Mutations in a minibinder designed against a cyanobacterial AMIN domain-containing protein

The target is an AMIN domain-containing protein from Cyanobacteriota.

Target sequence: MLKPFGFGILATLVTVSSVMTPAAAQNPPKPTVTPAPEAQFIPRARVELKGDRVNIMLVNKTNAAISYQAVGDTQVRTLPGRGTVMLQGLRVPTTLTLDRQDSGLLQVTPKQSQKAPGTIEVTLETNTDLGTDSPTMRVEENGSIFLY

Starting binder sequence: QEFDFENIEEFEKYLEKNYPKELYSRFFSSFKFLFDLYEQNKKGEIKIDEKFVKKLLKKHYKRMLKYLKKYLQ

Predicted starting complex, target first:
């Protein structure tokens, strides 16, 4: 059972270096999820949507079982080692969380499917680099795909 | 030690103070994304599996600390 951390000090007052009140000092309302602005500029892939919906095919290339959830659309489910599953008709924007049940690292590689329109093929592979482990995939309303 | 956050922005400032940005930024982005999901669920804005996301938060916090520890070696 996890507890939220607190460090006691909210230092959101951005320095007023040489300008009027900086907008960042108010920490404006953010969308449902607020990744760093630079992360928003570089999608890892794109998909051509079918209206406001997307299909996601998960291809598990590891021997480990993978827990996943399409937030708001599915309960947590298990994809067996070496298994494949299709999540159909997810309304964008959609968020998919992923976890190897053996606590290993994942390399997540999304791409537009060449076989099925409106479908993202997501290849899940073993990863040994802590710096590239990304537990979450976001598909935006315009079909841009981000990893977090 | 278990993590216990009241404010993600204060955690980011701690990281900025103690580590180069290029070292922690990807981990922090992953962690913040999960943290924001957890917080939005607590506010009733989305519905998640709270246990699953808590597990992911704890796992990725520990991985971030392990990665940052390599920097100090």
């Amino acid at each position: 059972m996890l507890k939220p951390f607190g460090f006691g000090i909210l230092a959101t007052l951005v320095t007023v270096s040489s300008v009027m009140t900086p907008a960042a000092a108010q920490n404006p309302p953010k969308p449902t999820v607020t990744p760093a602005p630079e992360a928003q500029f570089i999608p890892r892939a794109r998909v051509e949507l079918k209206g406001d919906r997307v299909n996601i095919m998960l291809v598990n290339k590891t021997n480990a079982a993978i827990s996943y959830q399409a937030v708001g659309d599915t309960q947590v489910r298990t994809l067996p080692g070496r298994g494949t599953v299709m999540l159909q008709g997810l309304r964008v924007p959609t968020t998919l969380t992923l976890d190897r049940q053996d606590s290993g690292l994942l390399q997540v590689t999304p791409k537009q499917s060449q076989k099925a329109p409106g479908t993202i093929e997501v290849t899940l592979e073993t990863n040994t680099d802590l710096g590239t482990d990304s537990p979450t995939m976001r598909v935006e309303e315009n079909g841009s795909i981000f990893l977090y | 030690q278990e993590f216990d956050f009241e404010n993600i922005e204060e955690f980011e400032k701690y990281l900025e103070k103690n580590y180069p940005k290029e070292l922690y930024s990807r981990f922090f982005s992953s962690f913040k994304f999960l943290f924001d999901l957890y917080e939005q669920n607590k506010k009733g804005e989305i519905k998640i599996d709270e246990k699953f996301v808590k597990k992911l938060l704890k796992k990725h916090y520990k991985r971030m600390l392990k990665y940052l520890k390599k920097y100090l070696q």

All structures and binding outcomes described here are computed predictions rather than measurements.

In the event of a K66E mutation in helix 3 of the binder, affinity for the target will probably stay put. Neither lysine nor glutamate makes a lasting contact here, which may explain why the charge reversal is tolerated despite a shift in pose. The starting sequence remains the working design, the best so far and the one on which each new design is built.

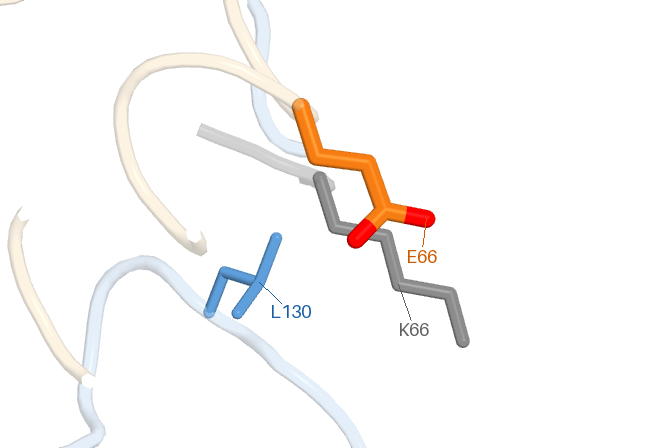
K66E near target L130, with the old side chain in gray, the new one in orange and the target in blue. These views use one predicted model apiece and draw its polar contacts as dashes; only those that persist from model to model count as bonds in the text.

With F5E, R26P, I48V and D49P, the binder is expected to bind far less tightly. Beforehand, binder R26 hydrogen-bonds to target S134 and the G131 backbone, while binder D49 rests on target V76 and hydrogen-bonds through its backbone to Q69. The mutant cannot be placed reliably on the target, so its contacts are unknown. Proline lacks the amide hydrogen that a helix needs, making R26P in helix 2 a plausible cause, but the effects cannot be separated. All four mutations are discarded.

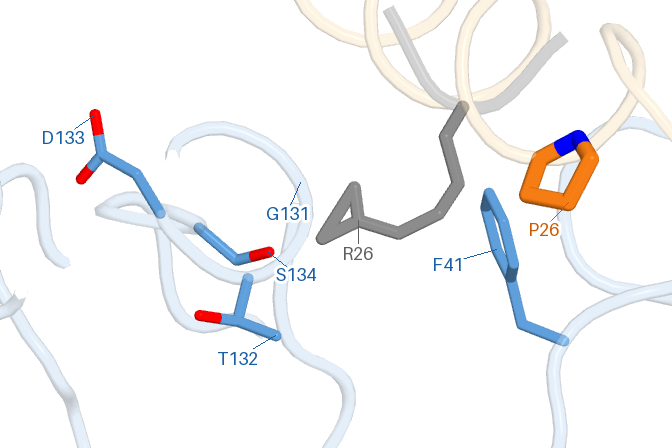
R26P with target F41 and G131 through S134.

Carrying N7W, the binder is predicted to bind like the working design. The asparagine in this binder loop has no regular partner, and the tryptophan only grazes target F5. A large aromatic ring apparently adds little without a surface to bury it against, and it is not kept.

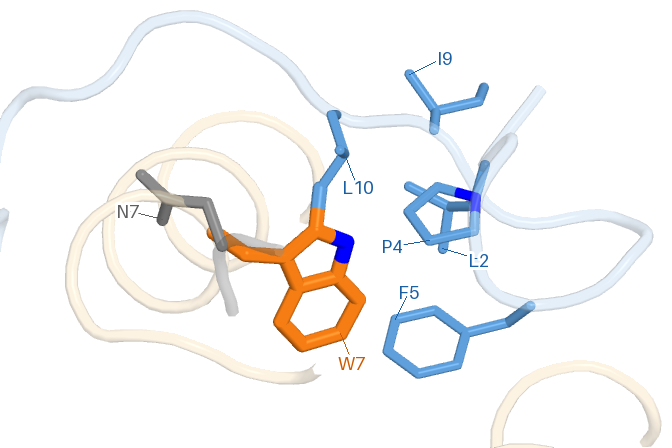
N7W with target L2, P4, F5, I9 and L10.

After K54R, the modelled binder holds on to the target about as tightly as the working design does. This helix 3 position stays positive and engages the target in neither form. Elsewhere, binder Q40 stops packing against target T32 and binder D49 loses its hydrogen bond to target Q69, suggesting that neither contact is essential. K54 is retained.

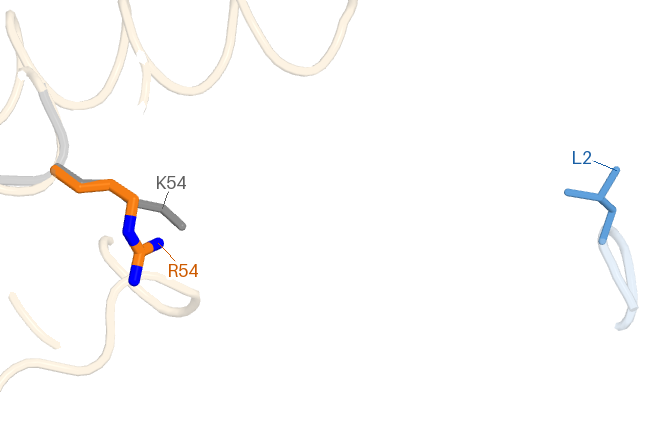
K54R near target L2.

The binder is next modified through R26G, F27Q, H60E and R63K, and its predicted affinity holds steady. Glycine gives up the hydrogen bonds of binder R26, and Q27 only brushes target L130 and G131, where the phenylalanine packed. Binder E60 still lies on target P135 but brings a negative charge close to D133. Binder K63 keeps the salt bridge to target D133 and hydrogen-bonds to its backbone in place of those of S103 and G104. As the binder moves, its I46 and K47 pick up target V71 and G72, possibly offsetting the losses. The set is not carried forward.

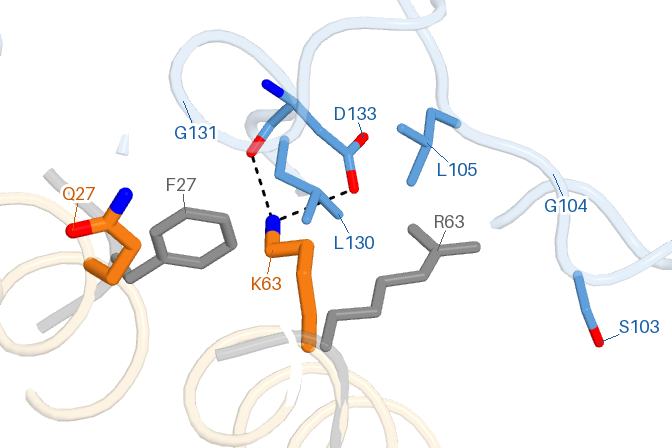
R63K and F27Q with target S103, G104, L105, L130, G131 and D133.

With E10R in helix 1, affinity will probably stay where it is. Neither side chain engages the target, so the reversed charge has no evident partner to attract or repel. The pose changes and binder F33 and Q40 stop packing against target V33 and T32, at no apparent cost. The working design is unchanged.

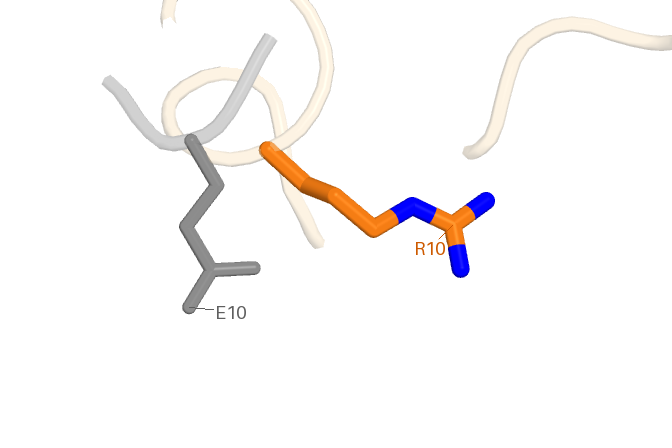
E10R, with the old binder overlaid on the new pose and no target residue near enough to draw.

With I48Y, the binder is expected to bind less tightly. The isoleucine, in the loop before helix 3, only skims target Q69 and V71, whereas the tyrosine settles against V71, as does binder I46. Meanwhile, binder L34 and Q40 lose their packing on target P135 and T32. The same losses occurred in an earlier design without penalty, so the contacts do not readily explain the decline. I48 stays.

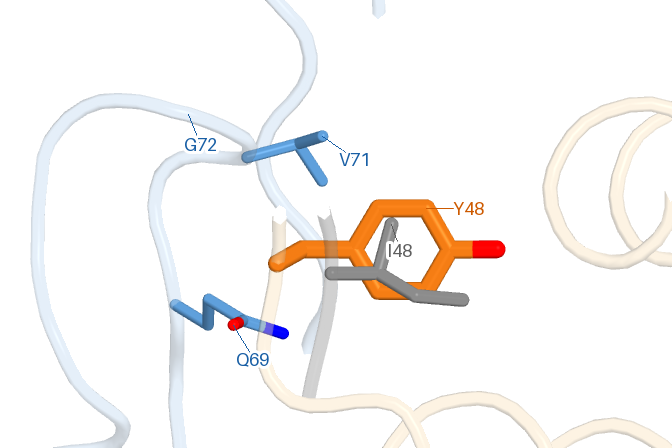
I48Y with target Q69, V71 and G72.

Carrying F27Q alone, the binder is predicted to bind much like the working design. The polar glutamine gives up most of the packing that the aromatic ring made against target L130 and G131. In the adjusted pose, binder R26 hydrogen-bonds to the target L147 backbone, and binder S30 and K59 pack against target Y148 and D99, which may compensate. The mutation is not adopted.

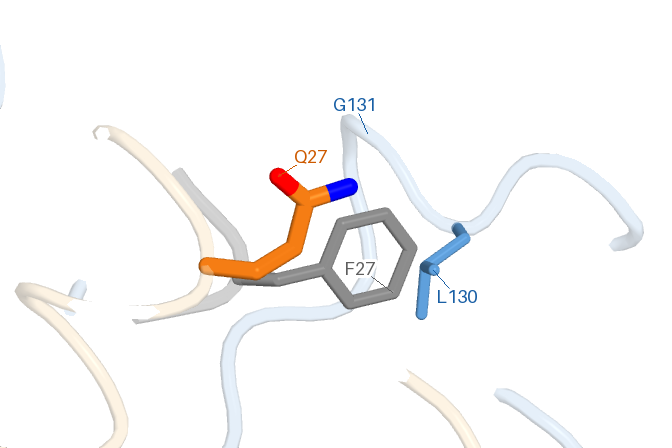
F27Q with target L130 and G131.

After R26G alone, the modelled binder holds on more loosely than the working design does. The arginine's hydrogen bonds to target G131 and S134 disappear, and the glycine makes only glancing contact with target P37 and Q40. Losing these bonds and placing a flexible residue in helix 2 may outweigh any relief from repulsion by target R44. The same mutation was tolerated alongside F27Q, H60E and R63K, so its cost seems to depend on context. R26 is kept.

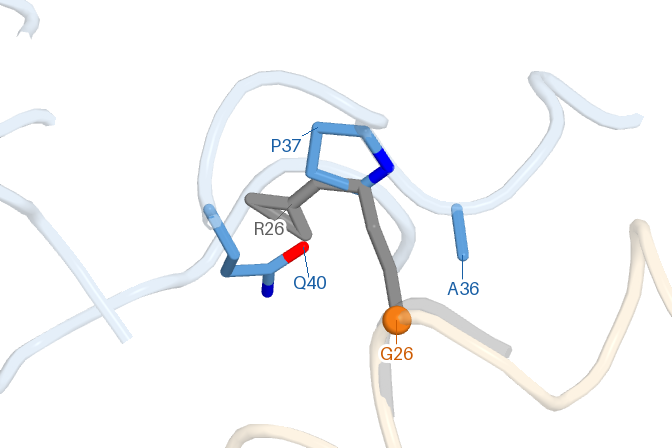
R26G with target A36, P37 and Q40, the old binder overlaid on the new pose.

The binder is then modified through H60R, and its predicted affinity rises. The histidine in helix 3 simply rests against target P135. Arginine preserves that contact and adds hydrogen bonds to target T136 and the Y148 backbone. As the pose adjusts, binder S30 packs against target Y148 and binder K59 hydrogen-bonds to target S103, although binder F33, L34 and Q40 lose some packing. A long, positive hydrogen-bond donor plausibly suits this site, which offers polar acceptors and lies near the acidic target D133. H60R enters the working design.

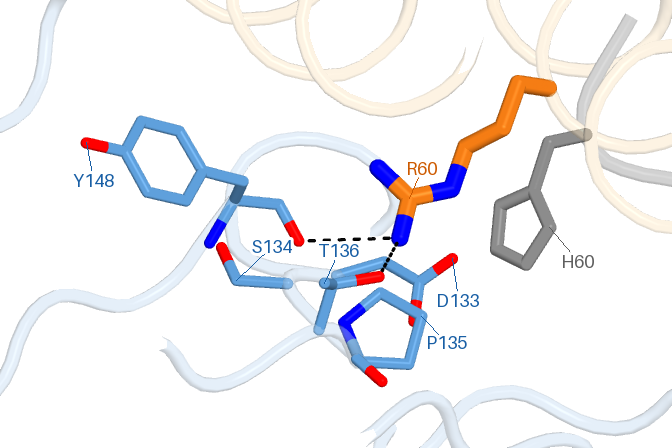
H60R with target D133, S134, P135, T136 and Y148.

In the event of S29R, affinity for the target will probably increase. The short serine in helix 2 scarcely reaches target A39 and Y148, while the arginine lies against target F41 and Y148. Its long aliphatic stem and flat, charged guanidinium group are both good partners for aromatic rings, and this added packing is the likely source of the gain. S29R is carried forward with H60R.

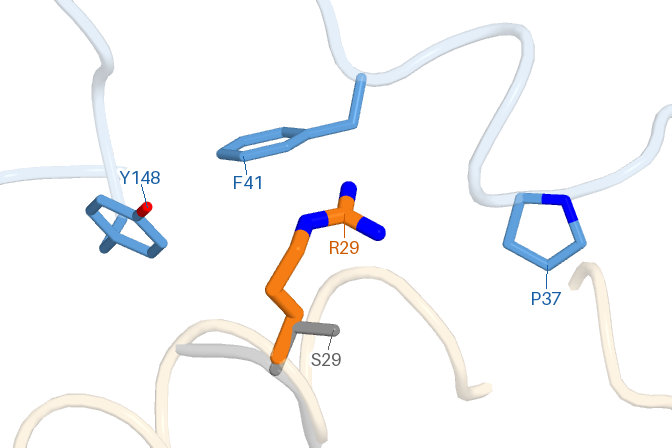
S29R with target P37, F41 and Y148, the old binder overlaid on the new pose.

With F5P, the binder is expected to bind just as tightly. In the current pose, binder F5 leans on target L2, a contact that proline does not maintain. This meeting of the two N-terminal segments therefore seems to contribute little. The working design keeps F5.

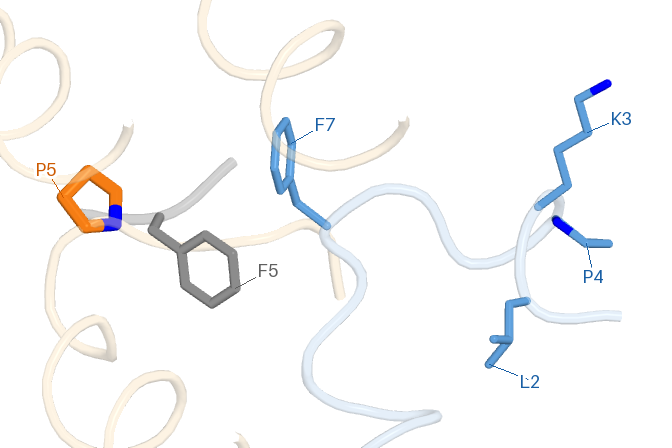
F5P with target L2, K3, P4 and F7.

Carrying D4E, N7V, R29P and R60E, the binder is predicted to bind far worse than the working design. Binder position 4 loses its contacts with target K3 and P4, and position 7 remains unengaged. Binder P29 still meets target F41 but gives up Y148 and may distort helix 2. Binder E60 loses the arginine's hydrogen bonds and sits near the like charge of target D133, and binder R26 also loses its bonds to target G131 and S134. The mutations at 29 and 60 are the likeliest causes, though neither is isolated here. The set is dropped.

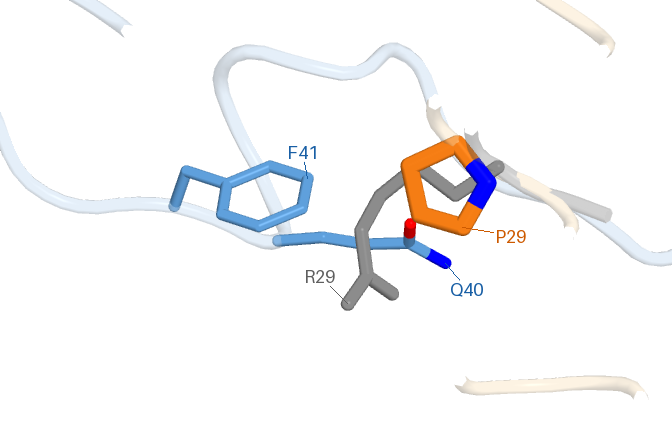
R29P with target Q40 and F41, the old binder overlaid on the new pose.

After F33W, the modelled binder holds on far more loosely than the working design does. From helix 2, the phenylalanine fits among target T95, T136, R138 and Y148. Tryptophan keeps only the threonines, and the contacts gained elsewhere as the binder moves do not make up the difference. The site appears to accommodate a phenyl ring but not the bulkier indole, and F33 is retained.

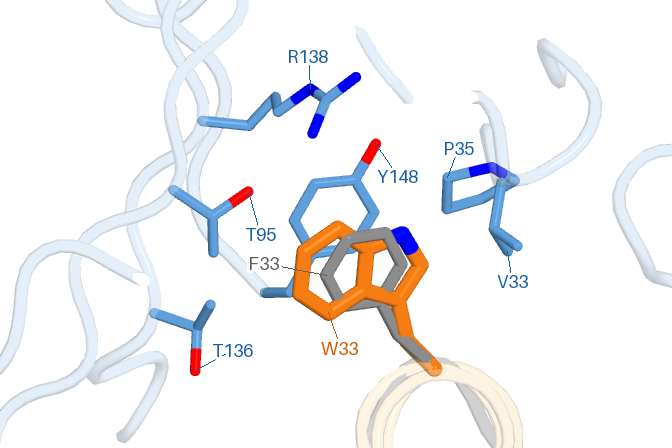
F33W with target V33, P35, T95, T136, R138 and Y148, the old binder overlaid on the new pose.

When the binder is modified through L23A, Q40K, R60K and L65M, its predicted affinity rises. In helix 2, binder A23 packs against target P35, whereas the leucine had no stable contact. Binder P20 and E22 join it there, and binder Y71 reaches target V33. Binder K60 trades the arginine's contacts for a salt bridge to target D133 and a hydrogen bond to that residue's backbone. Binder positions 40 and 65 have no lasting contact before or after. The small alanine may let the target loop approach, and the lysine may pair better with the aspartate, but no single mutation can be credited. All four enter the working design.

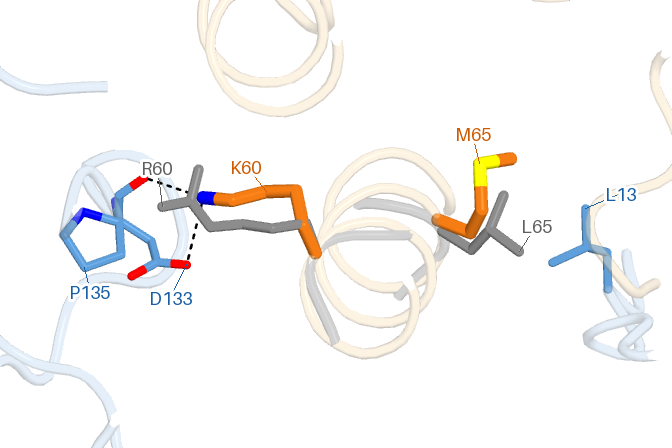
R60K and L65M with target L13, D133 and P135, the old binder overlaid on the new pose.

Should K60E be introduced, affinity will probably decrease. The lysine's salt bridge and hydrogen bond to target D133 give way to a carboxylate that rests on target P135, close to the aspartate's own negative charge. Binder P20, E22 and A23 also part from target P35. Glutamate was tolerated when it replaced histidine in an earlier combination, so the penalty may reflect the lost lysine interactions as much as repulsion. K60 stays.

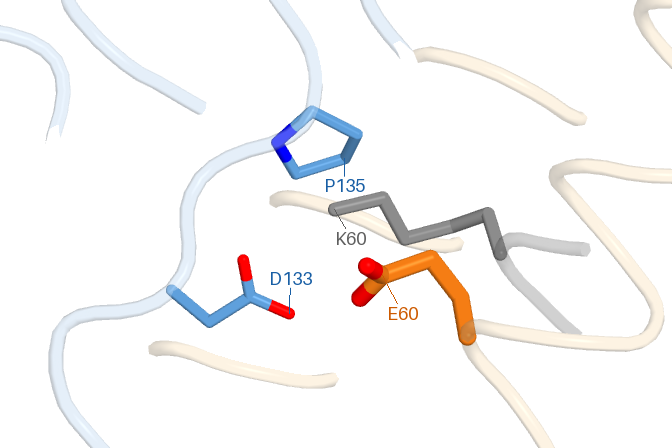
K60E with target D133 and P135.

With R26M, K58I, K59M and Y67L, the binder is expected to bind less tightly. Binder position 26 is by now only in light contact with either side chain, and position 58 has no regular partner. The uncharged M59 cannot reproduce the lysine's salt bridge to target D99 and loses its hydrogen bond to S103, while binder L67 keeps target L130 but loses G131. Binder P20, E22 and A23 again leave target P35. The lost charge pair is a reasonable suspect, though its share is unknown, and none of the mutations is kept.

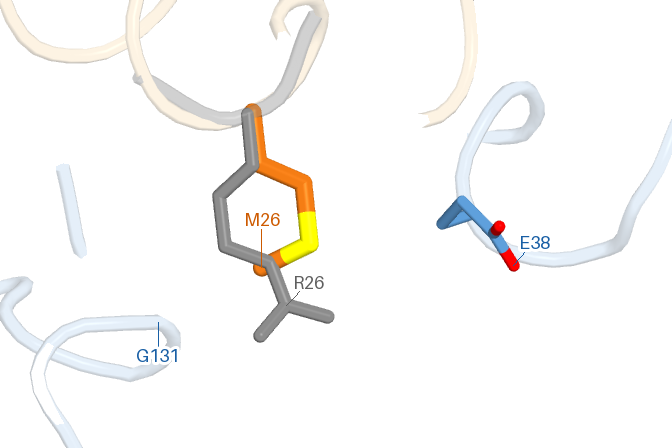
R26M with target E38 and G131, the old binder overlaid on the new pose.

Carrying K54R, now on the updated background, the binder is predicted to bind like the working design. The lysine has no persistent contact and the arginine merely brushes target M1, again suggesting a position outside the main interface. The mutation is not adopted.

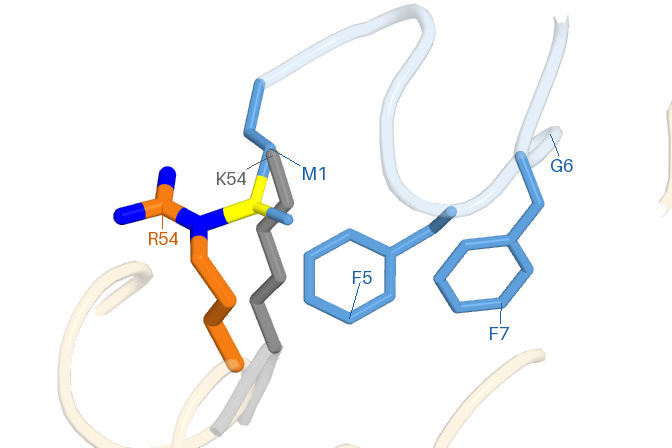
K54R with target M1, F5, G6 and F7.

After Y67T, the modelled binder holds on more loosely than the working design does. The tyrosine in helix 3 covers target L130 and G131, whereas threonine hardly reaches L130, and the shifted pose separates binder P20, E22 and A23 from target P35. A short, beta-branched side chain probably cannot span this gap and is also less favorable in a helix. Y67 is retained.

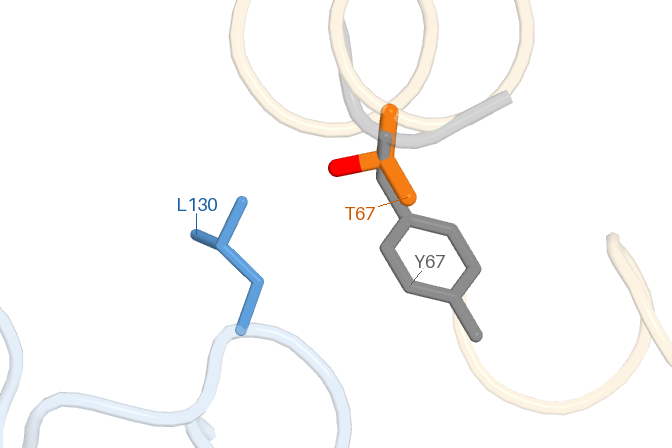
Y67T with target L130, the old binder overlaid on the new pose.

The best design overall carries L23A, S29R, Q40K, H60K and L65M relative to the start. It is predicted to bind far better than the starting binder, and its interface is modelled with confidence.

Final binder sequence: QEFDFENIEEFEKYLEKNYPKEAYSRFFRSFKFLFDLYEKNKKGEIKIDEKFVKKLLKKKYKRMMKYLKKYLQ

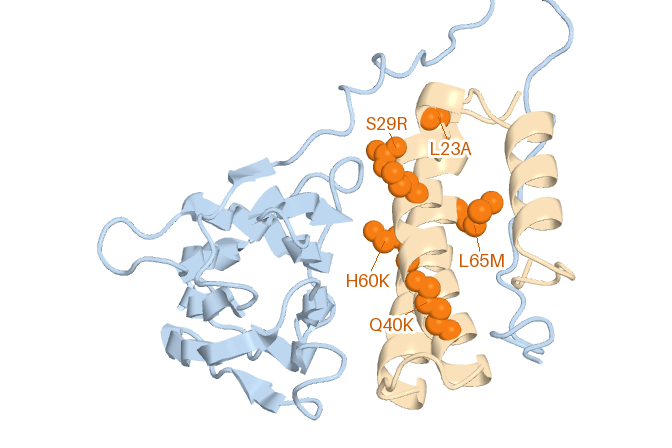
The whole final complex, with the target in pale blue, the binder in pale orange and the side chains that differ from the start as orange spheres.

The predictions favor a binder that presents long, positive side chains from helix 3 to the target's acidic residues, with binder K55 and K59 at target D99 and binder K60 and R63 at target D133. The evidence is most direct at position 60, where arginine improves on histidine and lysine outperforms glutamate. Packing surrounds these charge pairs: binder F52 and L56 lie on target T97 and D99, though neither was varied, and target L130 and G131 are better served by tyrosine than threonine at binder position 67. On helix 2, the predictions favor phenylalanine at 33 for the site formed by target T95, T136, R138 and Y148, and arginine at 29, which lies against target F41 and Y148 and in the final complex forms a salt bridge with E38. A small residue at binder position 23 accompanies packing on target P35, although it was tested only in combination.

The predictions argue against tryptophan at binder position 33, tyrosine at 48, threonine at 67, and, as single changes, glycine at 26 or glutamate in place of K60. Combined mutations also caution against proline within helix 2 and against removing the charge at 59. Substitutions tried singly at binder positions 5, 7, 10, 27, 54 and 66 leave predicted binding about the same.